A tyrosine stood out from a long loop near the C-terminus of the target, a DUF4240 domain-containing protein from Chitinophaga. That loop and the charged helices nearby formed the site for an 85-residue minibinder. All structures and outcomes here were computational predictions, and none was measured at the bench.

Target sequence: MNATRFWEIIETAWTTDRDLFNLRETALTTNDPTLIRQLGNIVSDQIASHIRKQLLYMDERELTRFNHVMEEKLFHIDREEIHERVNGSDEGFLHRRCFIVGMGERYYDMIDDNPAAATMNVSAGDIGFIGYSVYEEKFGEEFERYCLHCIESGSNSRGW

Starting binder: SRKARNAEKQARRKEKQVASMERLIAKLQKAAEKVVAKGKGGGALEEIDEVKEQGEEMVNGSQDEKAEFIAFLLELLEDLEDLLQ

Computed backbone of the complex, before any changes:
Amino acid sequence: MNATRFWEIIETAWTTDRDLFNLRETALTTNDPTLIRQLGNIVSDQIASHIRKQLLYMDERELTRFNHVMEEKLFHIDREEIHERVNGSDEGFLHRRCFIVGMGERYYDMIDDNPAAATMNVSAGDIGFIGYSVYEEKFGEEFERYCLHCIESGSNSRGW
Amino acid sequence: SRKARNAEKQARRKEKQVASMERLIAKLQKAAEKVVAKGKGGGALEEIDEVKEQGEEMVNGSQDEKAEFIAFLLELLEDLEDLLQ
Repeated sequence: MNATRFWEIIETAWTTDRDLFNLRETALTTNDPTLIRQLGNIVSDQIASHIRKQLLYMDERELTRFNHVMEEKLFHIDREEIHERVNGSDEGFLHRRCFIVGMGERYYDMIDDNPAAATMNVSAGDIGFIGYSVYEEKFGEEFERYCLHCIESGSNSRGW
Repeated sequence: SRKARNAEKQARRKEKQVASMERLIAKLQKAAEKVVAKGKGGGALEEIDEVKEQGEEMVNGSQDEKAEFIAFLLELLEDLEDLLQ
């Protein structure tokens, strides 16, 4: 598992449903806050479910690597300039970062490069925890988080 | 203040990183013992002894240095687990 494969898993979740894919493409092209907010629930419910279905087929090593990439992606956008645009408490900001990851690589890179493009108050907190839930379901024990990248808001010293 | 709260989170991350290094090294020790017991890993326990010394030095490392060391420990654990399969 690497970042390319990680993003392929998320992209596959979107391409599973043509209407969802097309809605996201319109939202990304226009960056319309109304469309972006509409996608919050879709990411939380449908995209999260489609990601989960793919993770259920992974062995322990691949799922562990997926979780580490997810943690890295959340850690990387744990930055003050992004927080100023999306808002939130410590827990809320984590859930808003989860939305940014769940939207896929194009949106993630857009916000990473230009925090001002972010839409305030859009959350999809389940995205960041799918891999932990699947790990416990498949292997019968809690995923060990060795703090390679801490996902808690404010943990990334280079971002605050 | 926000700066004080963020500094507290940074301190907690450092503590969690140190605890993670300790747990991984303990797992590496156990895995190396199993590998040697199966006759497959000549030198594995000596390598873990070197890793323990590196871990003691890393307690004072930066967050980035600790993260790189944890990634190395995870790769080494995978290598030992492969020998046990």

The binder's first helix followed the target loop, while its third helix met target Tyr146, Leu148 and several arginines. Each variant was built on and compared with the template, the best design up to that point.

Predicted engagement of the target by the Gln17Gly variant was about unchanged. Binder Gln17, in the first helix, had rested against target Cys147, whereas glycine held no lasting contact. New contacts from binder Gln63 and Ala67 may have offset the thinner packing along the first helix.

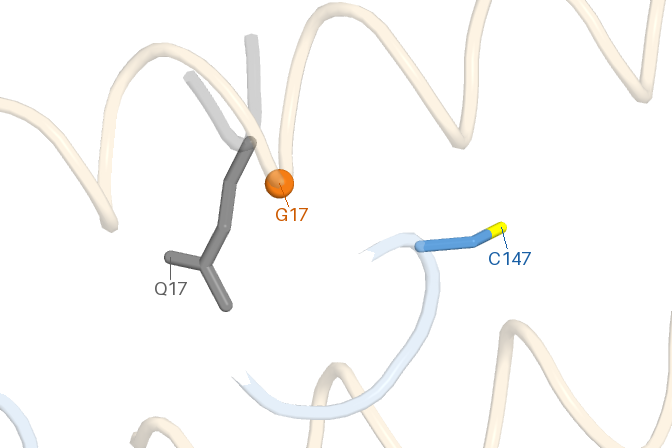
Gln17Gly beside target Cys147, with the old side chain in gray, the new one in orange and target residues in blue. The close-ups each come from a single predicted structure, whose polar contacts are dashed; only those that persist from model to model count as bonds in the text.

Lys9Arg, in the first helix, had a neutral influence on predicted binding. Arginine kept the lysine's salt bridge to target Asp90 and its contact with Gly154, but lost a hydrogen bond to the Ser153 backbone. Either positive side chain appeared to serve.

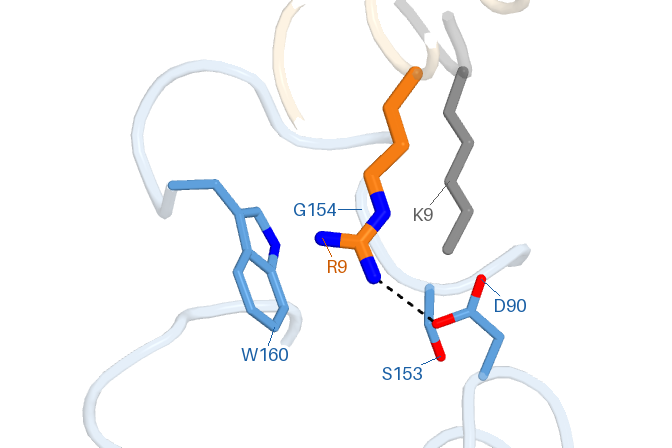
Lys9Arg with target Asp90, Ser153, Gly154 and Trp160.

Once Arg5Asn was made, the binder was expected to grip about as tightly as the template. Neutral asparagine gave up the arginine's salt bridge to target Asp90. Binder Lys9, one turn along the helix, also paired with that aspartate, which may have made Arg5 dispensable.

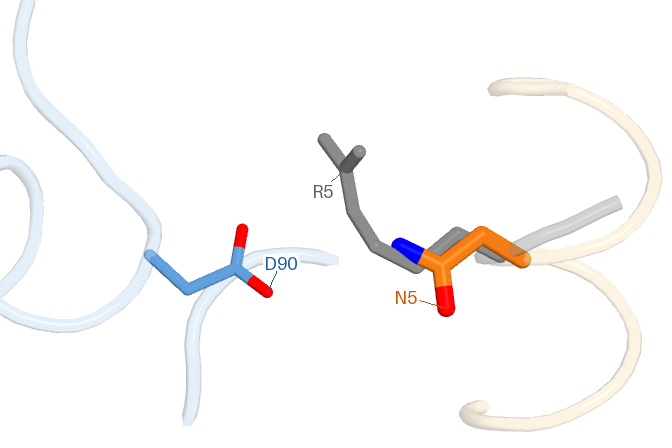
Arg5Asn near target Asp90.

Due to Ser20Arg, the modelled interaction was severely undermined. Binder Ser20 had sat against target Tyr146 and hydrogen-bonded to its backbone. With arginine, the binder could not be placed reliably, suggesting that the first helix ran too close to the loop here for a long side chain.

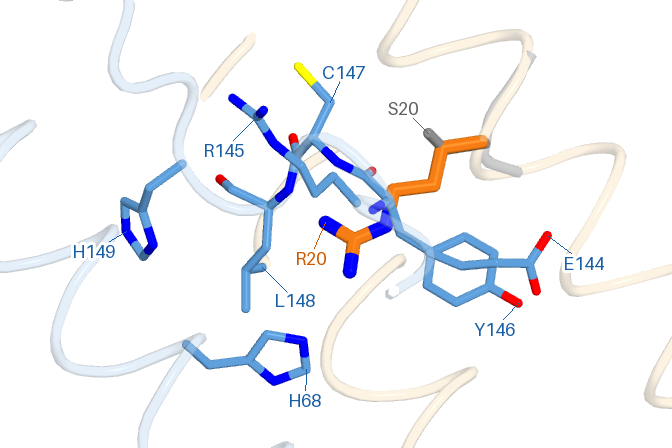
Ser20Arg laid onto the template's pose, with target His68 and Glu144 through His149.

Predicted engagement by the Gln63Arg variant waned sharply. Binder Gln63, in the third helix, had only grazed target Ser155 and Ser157, yet its replacement left no convincing binding mode. Those faint contacts did not explain the drop, though added bulk or charge might have.

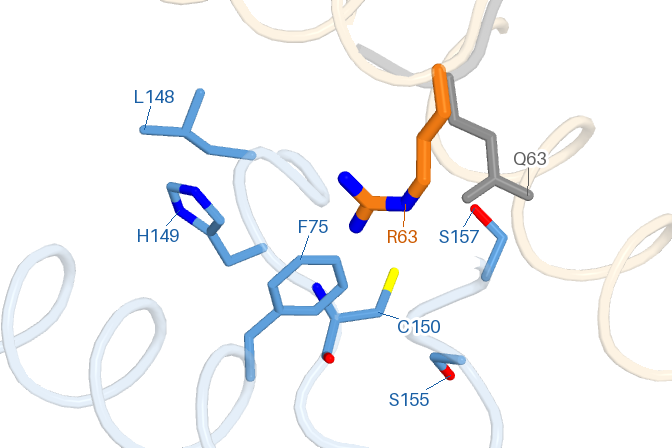
Gln63Arg laid onto the template's pose, near target Phe75, His149, Ser155 and Ser157.

Asp64Trp, at the next position, neither favored nor disfavored computed binding. The aspartate's salt bridge to target Arg158 gave way to tryptophan packing against Arg158 and Phe75, apparently an even trade of charge pairing for buried surface.

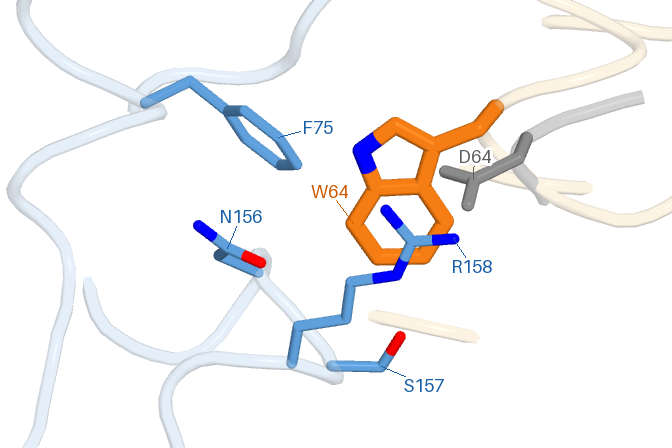
Asp64Trp with target Phe75, Asn156, Ser157 and Arg158.

With Lys27Tyr in place, the predicted grip was far looser than the template's. From the first helix, binder Lys27 had formed a salt bridge with target Glu144 and a hydrogen bond with Tyr146. The variant had no dependable placement, plausibly because tyrosine could not supply the positive charge.

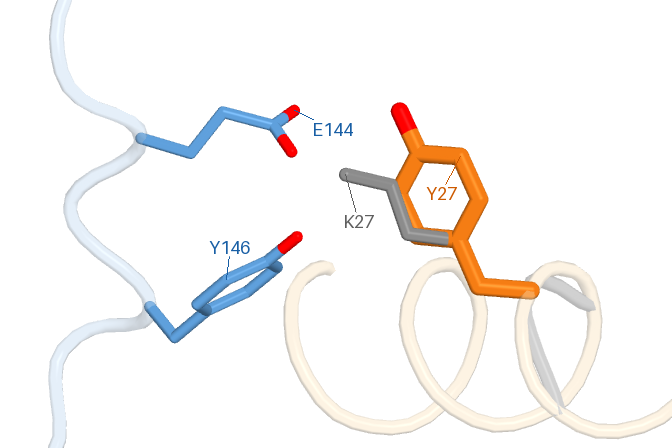
Lys27Tyr laid onto the template's pose, beside target Glu144 and Tyr146.

Due to Lys9Gln, the predicted interaction was weakened. Glutamine leaned on target Glu152 and lost the lysine's contacts with Asp90, Ser153 and Gly154. Since arginine had been tolerated without the Ser153 hydrogen bond, the missing charge was the likelier cause.

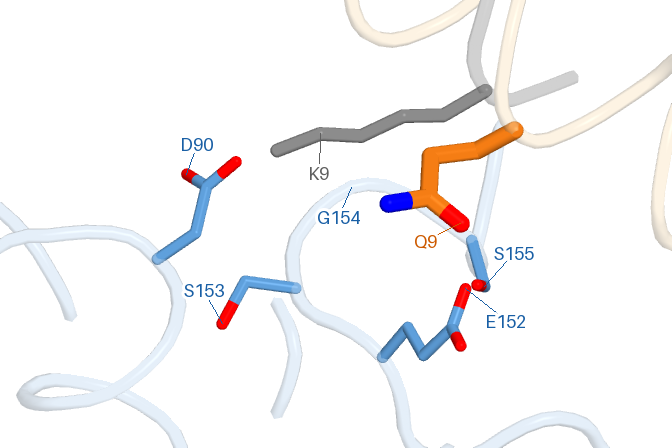
Lys9Gln with target Asp90 and Glu152 through Ser155.

Modelled engagement by the Ile70Trp variant fell steeply. Binder Ile70, in the third helix, had made a hydrophobic contact with target Leu148. Tryptophan left the arrangement of the complex uncertain, perhaps because its broad rings did not fit the space.

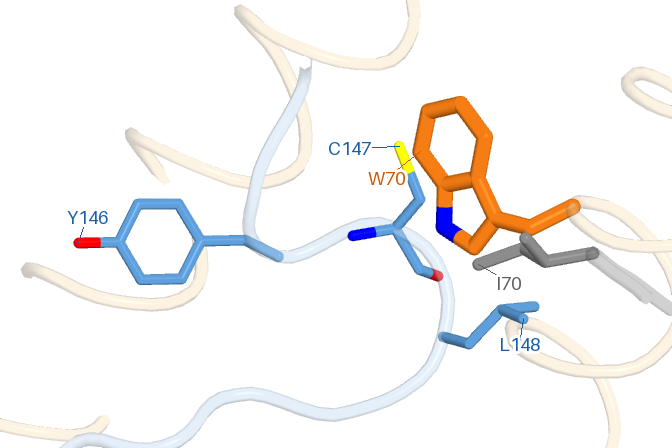
Ile70Trp with target Tyr146, Cys147 and Leu148.

Asp82Glu, near the end of the third helix, was neutral for predicted binding. Both acids formed a salt bridge with target Arg61, whose flexible side chain presumably absorbed the difference in length.

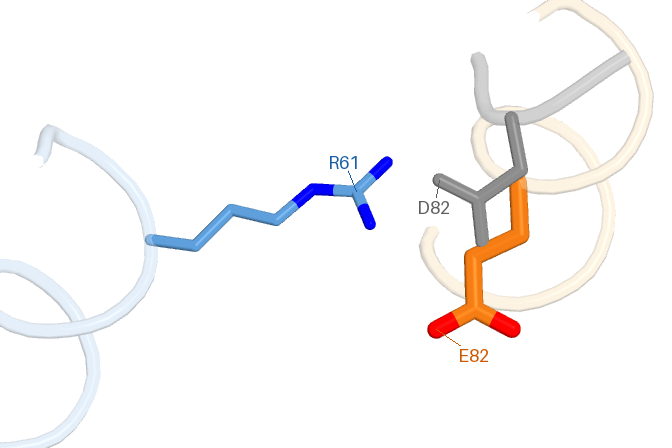
Asp82Glu beside target Arg61.

Once Ala67Glu and Leu74Thr were made together, the binder was expected to hold much more loosely. In the third helix, Ala67 had brushed target Leu148 and Leu74 had lain against target Tyr146. No trustworthy complex emerged afterward. Both mutations brought polar groups toward hydrophobic side chains, and either could have been responsible.

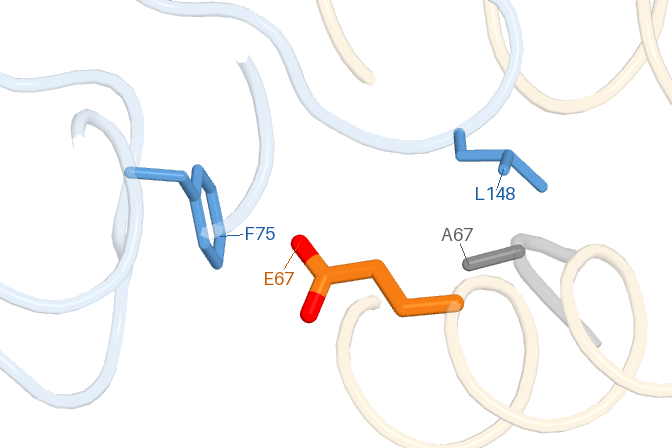
Ala67Glu with target Phe75 and Leu148.

Arg23Pro undermined the computed interaction. Binder Arg23 had only skimmed target Glu144, Arg145 and Tyr146, and proline made no stable contact. Binder Lys16 and Gln17 also came away from target Cys147. Proline lacks a backbone hydrogen-bond donor and may have distorted the first helix.

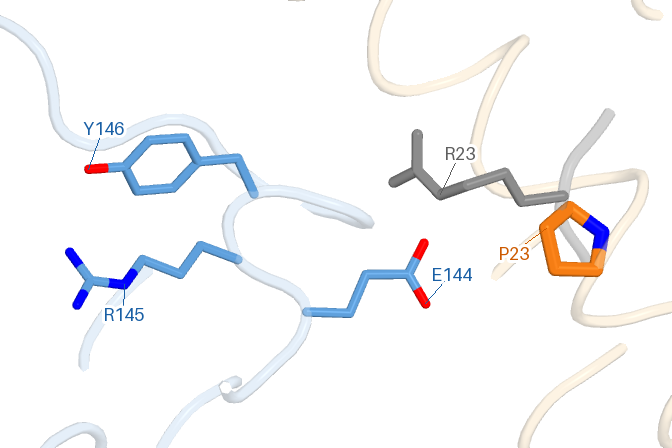
Arg23Pro near target Glu144, Arg145 and Tyr146.

Predicted engagement by the variant combining Gln10Tyr and Glu78Asp waned greatly. Binder Gln10 had hydrogen-bonded to the backbone of target Gly154 and Ser155, while binder Glu78 had touched target Arg61 and paired with Arg65. The variant found no well-defined position. Crowding by tyrosine and the shorter reach of aspartate were both possible causes and could not be separated.

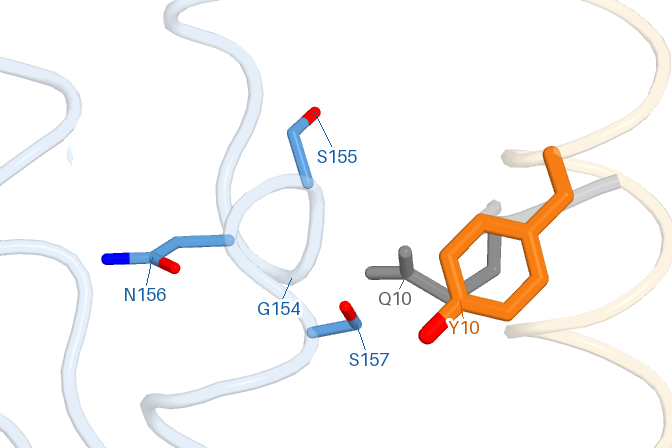
Gln10Tyr with target Gly154 through Ser157.

Ser62Asp, in the binder loop just before the third helix, favored predicted binding, and this variant became the template. Neither residue held a steady contact with the target, and binder Arg2 lost a hydrogen bond to target His83, so the contacts did not explain the gain. Longer-range attraction to target Arg158 was one possibility.

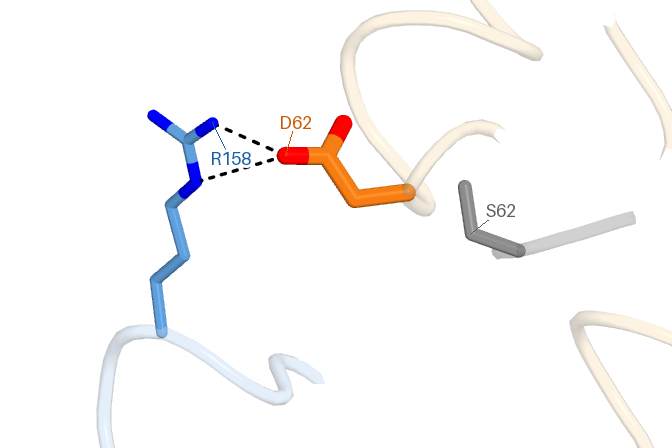
Ser62Asp and target Arg158.

Once Ile70Tyr was made, the modelled grip was far looser than the new template's. Tyrosine kept the isoleucine's contact with target Leu148 and added Cys147, so lost contacts were no explanation. Together with the tryptophan result, this suggested that large aromatic side chains suited the position poorly.

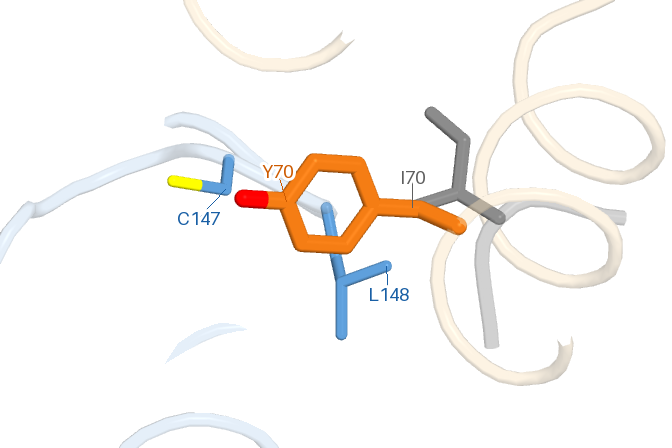
Ile70Tyr with target Cys147 and Leu148.

Due to Arg13Ile and Gly41Asn together, the predicted interaction was reinforced, and both joined the template. In the first helix, Arg13 had lain against target Cys150, and isoleucine touched both Cys150 and Ser155. Binder loop position 41 had no lasting target contact before or after. A compact hydrophobic residue may have suited the cysteine better, but neither mutation was tested alone.

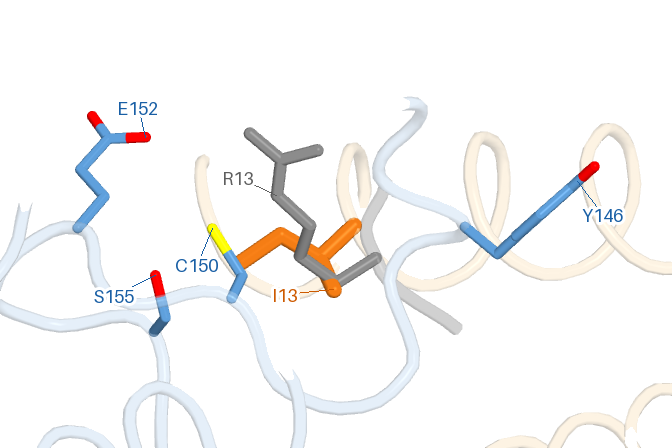
Arg13Ile with target Tyr146, Cys150, Glu152 and Ser155.

Computed engagement by the Arg2Ile variant stayed about the same, so the template was retained. At the tip of the first helix, isoleucine still packed against target Trp160 but lost the arginine's salt bridge to Asp90. A new bridge from binder Lys3 to target Glu80 may have compensated.

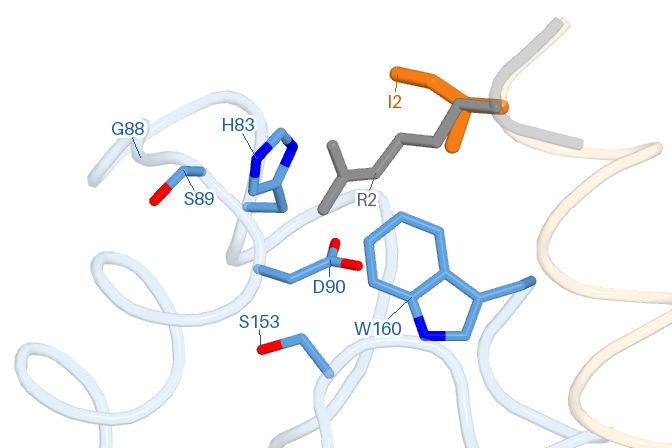
Arg2Ile near target His83, Asp90, Ser153 and Trp160.

Glu78Tyr, in the third helix, strongly favored predicted binding and was carried forward. Glutamate had touched target Arg61 and formed a salt bridge with Arg65. Tyrosine packed against both, and aromatic rings often sit well against arginine's flat, charged end. Shifts elsewhere may also have contributed: binder Asp62 now paired with target Arg158, binder Asp64 hydrogen-bonded to target His149, and binder Gln17 to the backbone of target Leu148. Target Tyr146 meanwhile lost its backbone hydrogen bond to binder Ser20 and its contact with binder Leu74.

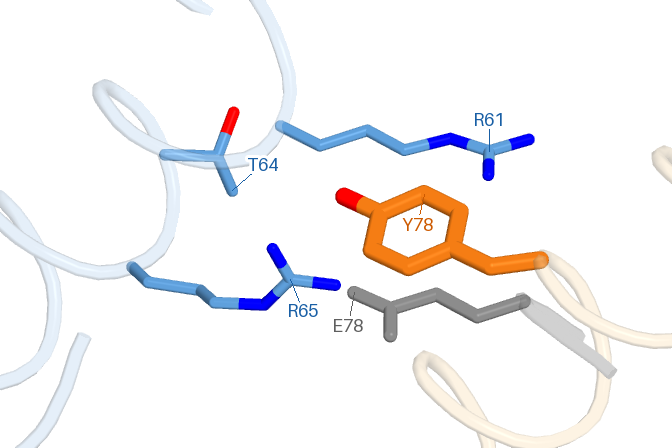
Glu78Tyr with target Arg61, Thr64 and Arg65.

The best design carried Arg13Ile, Gly41Asn, Ser62Asp and Glu78Tyr. Its interface was modelled with confidence, and it was predicted to bind far better than the starting design.

Final binder: SRKARNAEKQARIKEKQVASMERLIAKLQKAAEKVVAKGKNGGALEEIDEVKEQGEEMVNGDQDEKAEFIAFLLELLYDLEDLLQ

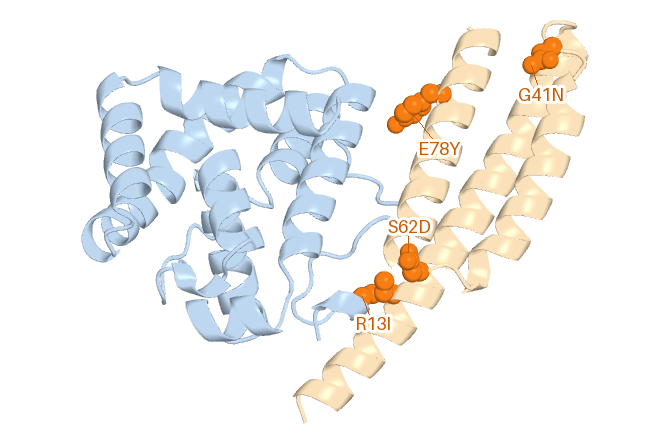
The final complex, with the target in pale blue, the binder in pale orange and side chains that differ from the start as orange spheres.

Overall, the predictions favored a binder that followed the target's Glu144 to Ser157 stretch closely. On the binder's first helix, that meant a positive charge at position 9 for target Asp90, lysine at 27 for target Glu144 and Tyr146, and a small residue such as serine at 20. The best design also kept Gln10 against the loop backbone and set Ile13 against target Cys150, although the evidence for each came from paired mutations.

In and beside the binder's third helix, the predictions favored aspartate at 62 near target Arg158, glutamine at 63 by target Ser155 and Ser157, isoleucine at 70 on target Leu148, and especially tyrosine at 78 against target Arg61 and Arg65. Binder positions 2, 5, 17, 64 and 82 each tolerated the one substitution tried. The predictions disfavored arginine at 20 or 63, large aromatics at 70, uncharged replacements at 9 or 27, proline at 23, and polar replacements at 67 and 74 together.